Designing a helical minibinder against a mycobacterial N-acetyltransferase domain protein

A binder to this site had to cover nonpolar side chains while accommodating the charged groups beside them. The target, an N-acetyltransferase domain-containing protein from Mycobacteriaceae, presented tryptophan, leucine and valine among lysine, arginine and acidic residues, on a surface assembled from helix, strands and loops. Burying nonpolar surface generally helps association, but stripping water from a charge is costly unless a suitable partner replaces it.

Target sequence: MRPAMVEELRNALDDRQALEAVIGPVPDGWPETSDMFTYVIERLAEHPEEVDWRVYFFFDGDGVLVGSGGFQGPPDKDRAVEIGYEIAPSFQQRGLGTAAVSALVEQVRRSGAVGTVIARTATELNPSVRILKHLGFSNTGLAKAPDSDDDVWQWQLDV

Starting binder, 94 residues: SEVEKIMEKIEEAVKKIKEKFKPSEKLEELLEKLMELVNKEEYTIEILKAIAQAKFLIMYLLQKENPDNPDLKEVLKMMDDLISEILEQMDKMQ

The structures and binding effects described here were all predicted by computation, not measured.

In the starting model, binder helix 3 lay across target Leu125, Leu142 and Trp153 and reached Asp151. Binder helix 4 faced the target's basic residues Arg130 and Lys133, along with Asn139. Each step introduced mutations into the working design, meaning the best binder found up to that point.

1. The first step was Phe56→Val + Asp80→Asn. Binder Phe56, on helix 3, had rested against target Glu124, Leu125, Val129, Trp153 and Trp155. Asp80, on helix 4, had formed a salt bridge and a backbone hydrogen bond with target Lys133, and had also hydrogen-bonded to the backbone of Asn139. The calculation strongly disfavored the pair, and the starting design was kept. The variant could not be placed reliably on the target. Lost nonpolar bulk, lost charge or both may have been responsible.

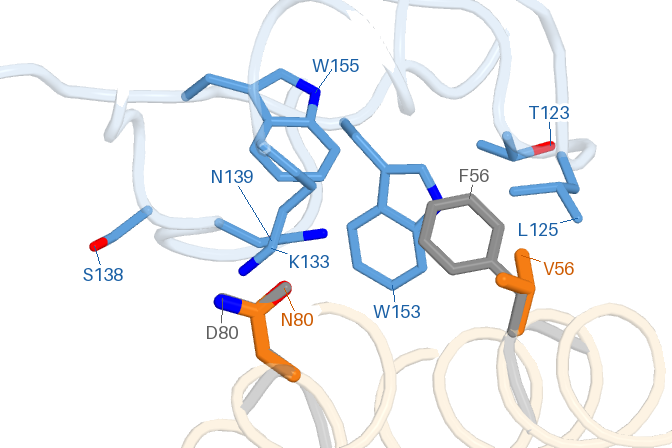
Phe56→Val + Asp80→Asn overlaid on the earlier pose, with old side chains in gray, new ones in orange and target residues, including Leu125, Lys133 and Trp153, in blue. Dashes in these pictures mark polar contacts in a single prediction; a bond that most other predictions lack is treated as absent in the text.

2. Asp80→Phe, made alone, put an aromatic ring in place of the carboxylate that had linked target Lys133 and Asn139. It was disfavored and set aside. No dependable binding geometry emerged, but the likely cost was polar, since phenylalanine can supply neither a salt bridge nor the side-chain hydrogen bond.

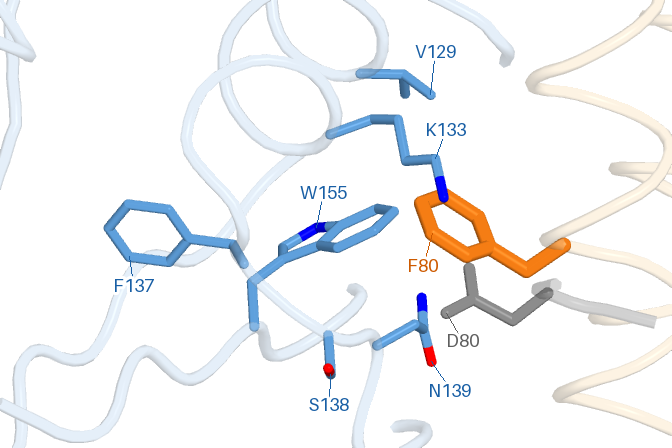
Asp80→Phe, with target residues including Lys133, Phe137 and Asn139.

3. Leu87→Trp + Met90→Tyr enlarged two side chains on helix 4. Leu87 had lain against target Arg130 and Lys133, whereas Met90 had only grazed Arg130. This variant was heavily disfavored by the calculation and was dropped. Its position on the target was uncertain, so crowding of the basic residues by the new rings remained a conjecture.

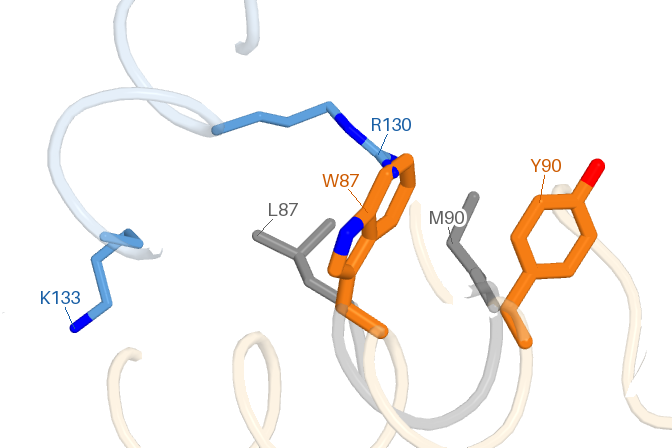
Leu87→Trp + Met90→Tyr superimposed on the earlier pose, beside target Arg130 and Lys133.

4. In Ala52→Phe + Asp80→Lys, a helix 3 residue that had just brushed target Leu125 grew larger, and the partner of target Lys133 reversed its charge. The calculation disfavored the result by a wide margin, leaving the working design unchanged. The new contacts could not be established. Repulsion between the lysines was a plausible cause, although the added ring could also have interfered.

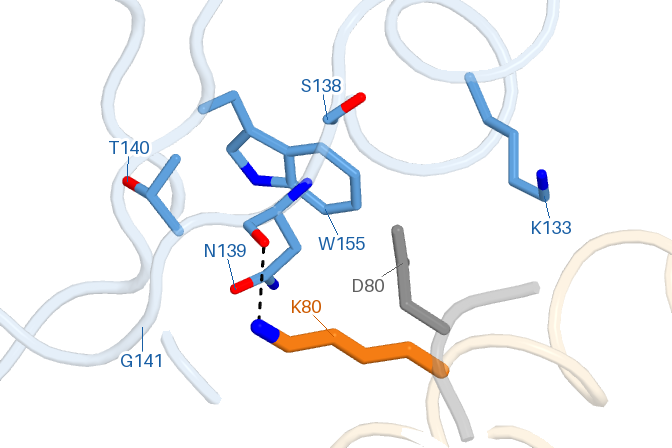
Asp80→Lys, with target residues including Lys133, Ser138 and Asn139.

5. Tyr60→Lys + Asp80→Gln altered both contact helices. Binder Tyr60 had touched target Thr123, Leu142 and Trp153 and hydrogen-bonded to Asp151, while Asp80 had paired with Lys133. The combination was disfavored and discarded, and it gave no trustworthy arrangement of the complex. A lysine might in principle pair with target Asp151, but any such benefit apparently did not offset the combined loss of ring and carboxylate.

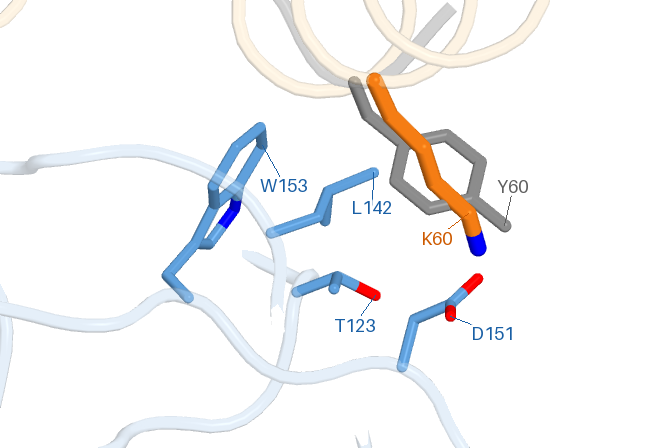
Tyr60→Lys among target Thr123, Leu142, Asp151 and Trp153.

6. Phe56→Leu + Asp80→Glu kept a nonpolar residue where the ring had met target Leu125 and the tryptophans, and an acid opposite target Lys133. The calculation disfavored this pair, and it was not adopted. Without a reliable model of the complex, the smaller side chain at position 56 could not be separated from the longer one at 80 as the cause.

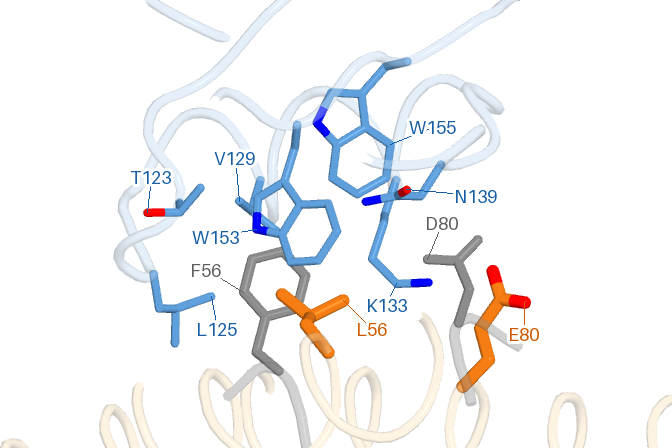
Phe56→Leu + Asp80→Glu, with target residues including Leu125, Lys133, Asn139 and Trp153.

7. Asp80→Asn + Asp91→Glu changed the helix 4 acids that had formed salt bridges with target Lys133 and Arg130, respectively. The variant was strongly disfavored, so the starting sequence remained the working design. Its placement was again unresolved. Every variant lacking Asp80 had fared worse, suggesting that both its charge and its length mattered, although only step 2 had tested the position alone.

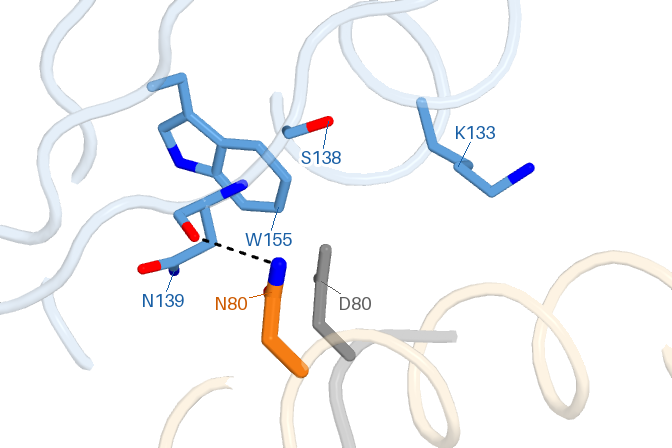
Asp80→Asn near target Lys133, Ser138, Asn139 and Trp155.

8. Leu57→Gln made a helix 3 position polar; the leucine had held no persistent contact with the target. The mutation was favored by the calculation and entered the working design. Gln57 made no persistent contact either, so the interface contacts did not explain the gain.

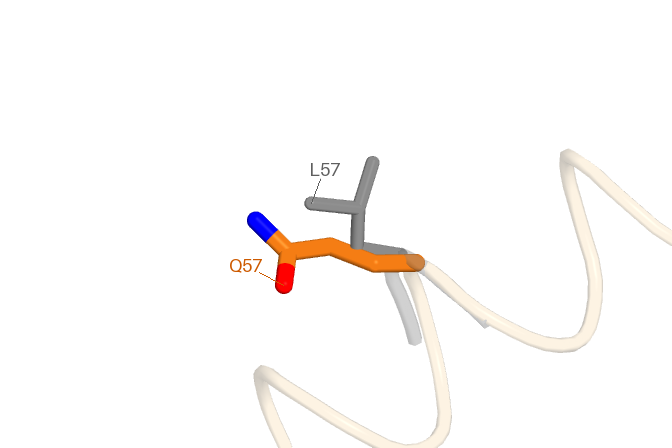
Leu57→Gln, with no target residue near enough to be drawn.

9. Gln63→Ile replaced a helix 3 residue that had lain against target Gly141 and Leu142 and hydrogen-bonded to the Leu142 backbone. The calculation favored it, and it was carried forward. Ile63 gave up the hydrogen bond, kept both neighbors and also reached target Trp153. Nonpolar burial was probably worth more here than a hydrogen bond for which water could compete.

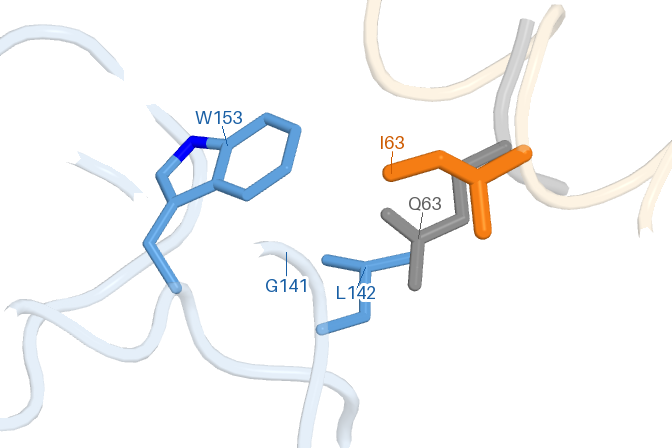
Gln63→Ile beside target Gly141, Leu142 and Trp153.

10. Ala13→Val + Phe56→Leu combined a helix 1 position that lacked lasting target contact with the ring that had spanned target Leu125, Trp153 and their neighbors. The pair was favored, and both mutations were retained. Val13 stayed out of the interface. Leu56 touched only target Leu125 and Trp153, while binder Gln53 gained a hydrogen bond to the Leu125 backbone. The smaller residue may have let helix 3 settle differently, but neither mutation could be credited alone. The acceptance of leucine cast suspicion on Glu80 in step 6, though the background sequence had since changed.

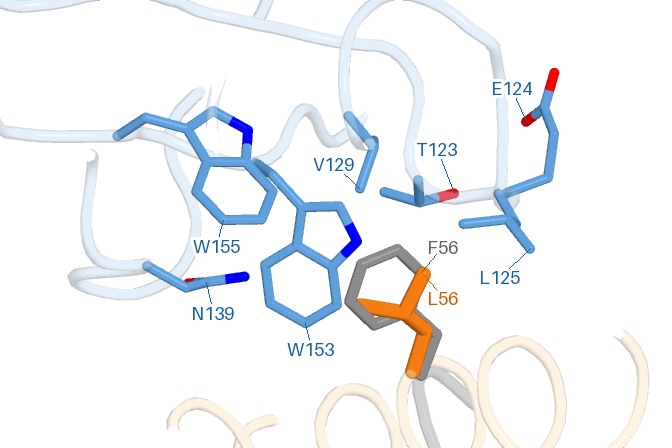
Phe56→Leu, with target residues including Leu125, Val129, Trp153 and Trp155.

11. Glu29→Lys reversed a charge on helix 2, at a residue with no regular partner on the target. The calculation was essentially indifferent, and Glu29 was kept. The lysine also found no partner, consistent with a position that contributed little to recognition.

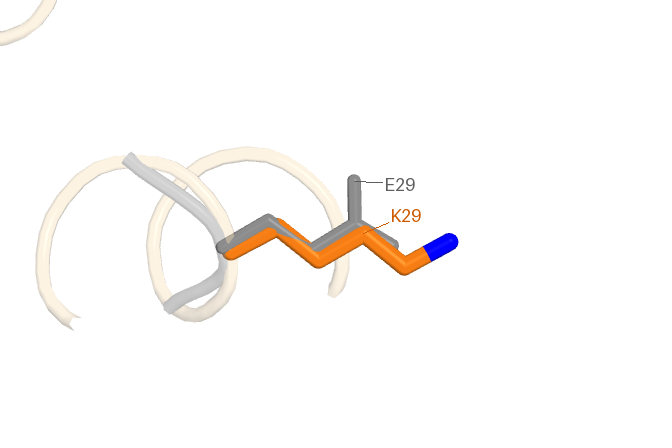
Glu29→Lys, with no target residue within drawing distance.

12. Leu76→Phe enlarged a helix 4 residue that had not consistently reached the target. It was neither clearly favored nor disfavored, and the working design kept leucine. Phe76 touched target Asn139, Thr140, Gly141 and Trp153. Binder Ile63 gained contact with Gly141 but lost Trp153, and Asp80 gained a backbone hydrogen bond to Lys133. Meanwhile, binder Gln53 lost its hydrogen bond to Leu125, and Met59 parted from Asn139. The gains and losses appeared to cancel.

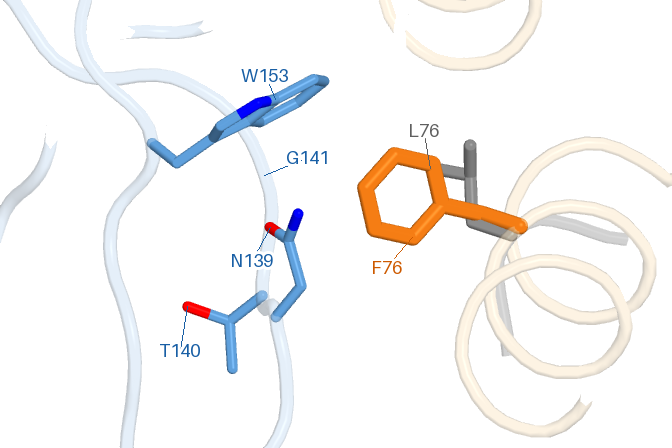
Leu76→Phe with target Asn139, Thr140, Gly141 and Trp153.

13. Leu56→Tyr + Met90→Gln changed the leucine resting on target Leu125 and Trp153 and the methionine at the fringe of Arg130. The calculation strongly disfavored the variant, and neither mutation was kept. Tyr56 added contact with target Val129, Gln90 hydrogen-bonded to Arg130, and Asp80 gained a backbone hydrogen bond to Lys133, while Gln53 lost its bond to Leu125. These contacts did not explain so large a decline, since the same Gln53 bond had been lost harmlessly in step 12. Because phenylalanine had been tolerated at 56, burial of the tyrosine hydroxyl was one possible cost, but Gln90 could not be excluded.

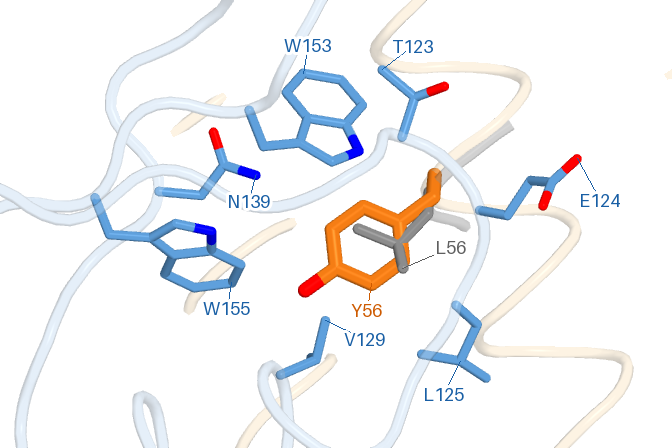
Leu56→Tyr, with target residues including Leu125, Val129 and Trp153.

14. Lys55→Gln + Ser84→Gly removed a helix 3 charge that had no stable target contact and a helix 4 hydroxyl that had hydrogen-bonded to target Lys133. Favored by the calculation, the pair joined the working design. Gln55 remained unengaged, Gly84 scarcely reached Lys133, and binder Asp80 gained contact with target Ser138. Glycine may have allowed a closer approach, or removing a positive charge may have suited this partly basic site; the step did not distinguish these explanations.

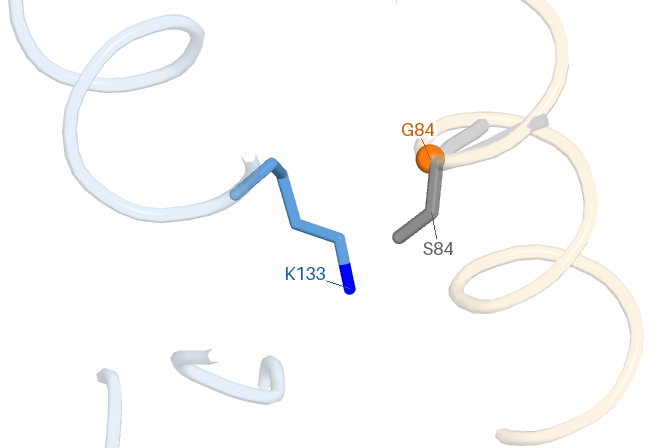
Ser84→Gly beside target Lys133.

15. Leu56→Ser + Asp80→His replaced the nonpolar contact with target Leu125 and Trp153, together with the acid that had engaged Lys133, Ser138 and Asn139. The result was heavily disfavored, and the working design stood. No bound arrangement was predicted with confidence. Serine probably covered the nonpolar patch poorly, and a largely neutral histidine was unlikely to preserve the salt bridge.

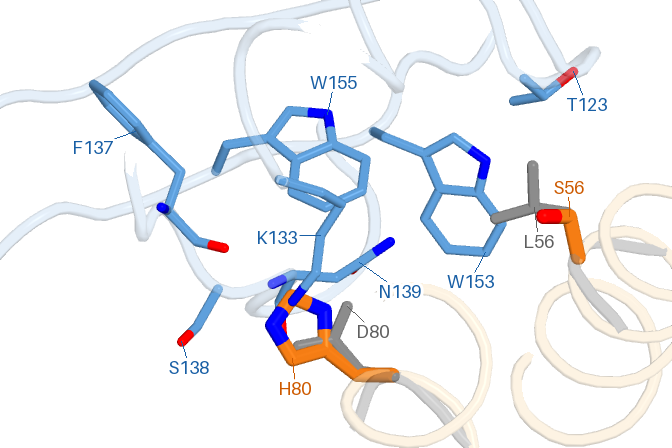
Leu56→Ser + Asp80→His overlaid on the earlier pose, with target residues including Lys133, Asn139 and Trp153.

The best design overall came from step 14 and carried Ala13→Val + Lys55→Gln + Phe56→Leu + Leu57→Gln + Gln63→Ile + Ser84→Gly. The calculation strongly favored it over the start and predicted its interface with confidence.

Final sequence: SEVEKIMEKIEEVVKKIKEKFKPSEKLEELLEKLMELVNKEEYTIEILKAIAQAQLQIMYLLIKENPDNPDLKEVLKMMDDLIGEILEQMDKMQ

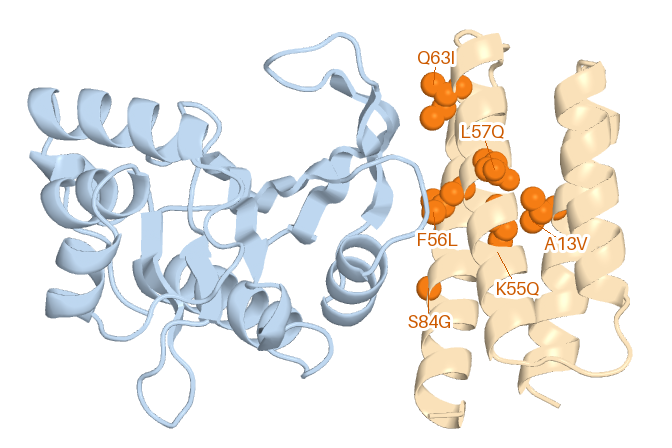
The final complex, with the target in pale blue, the binder in pale orange and side chains differing from the start as orange spheres.

The predictions favored a binder whose helix 3 offered a mostly nonpolar face with polar ends. Binder Gln53 and Leu56 covered target Leu125, while Leu56, Met59, Tyr60 and Ile63 gathered around target Trp153. Tyr60 and Lys64 held target Asp151 through a hydrogen bond and a salt bridge, although Lys64 also lay near the like charge of target Lys144. Isoleucine was preferred to glutamine at 63. Position 56 accepted leucine or phenylalanine, whereas valine, serine and tyrosine appeared only in strongly disfavored pairs.

On helix 4, the predictions favored keeping short acids opposite the target's basic residues: Asp80 against Lys133 and the Asn139 backbone, and Asp91 against Arg130, with binder Leu87 between them. The evidence was strongest for Asp80, since positions 87 and 91 were each changed only once, in combination. The hydrogen bond from Ser84 was dispensable. The calculations argued against replacing Asp80, against placing large aromatic residues at 87 and 90 together, and against assuming that additional contacts would raise predicted affinity.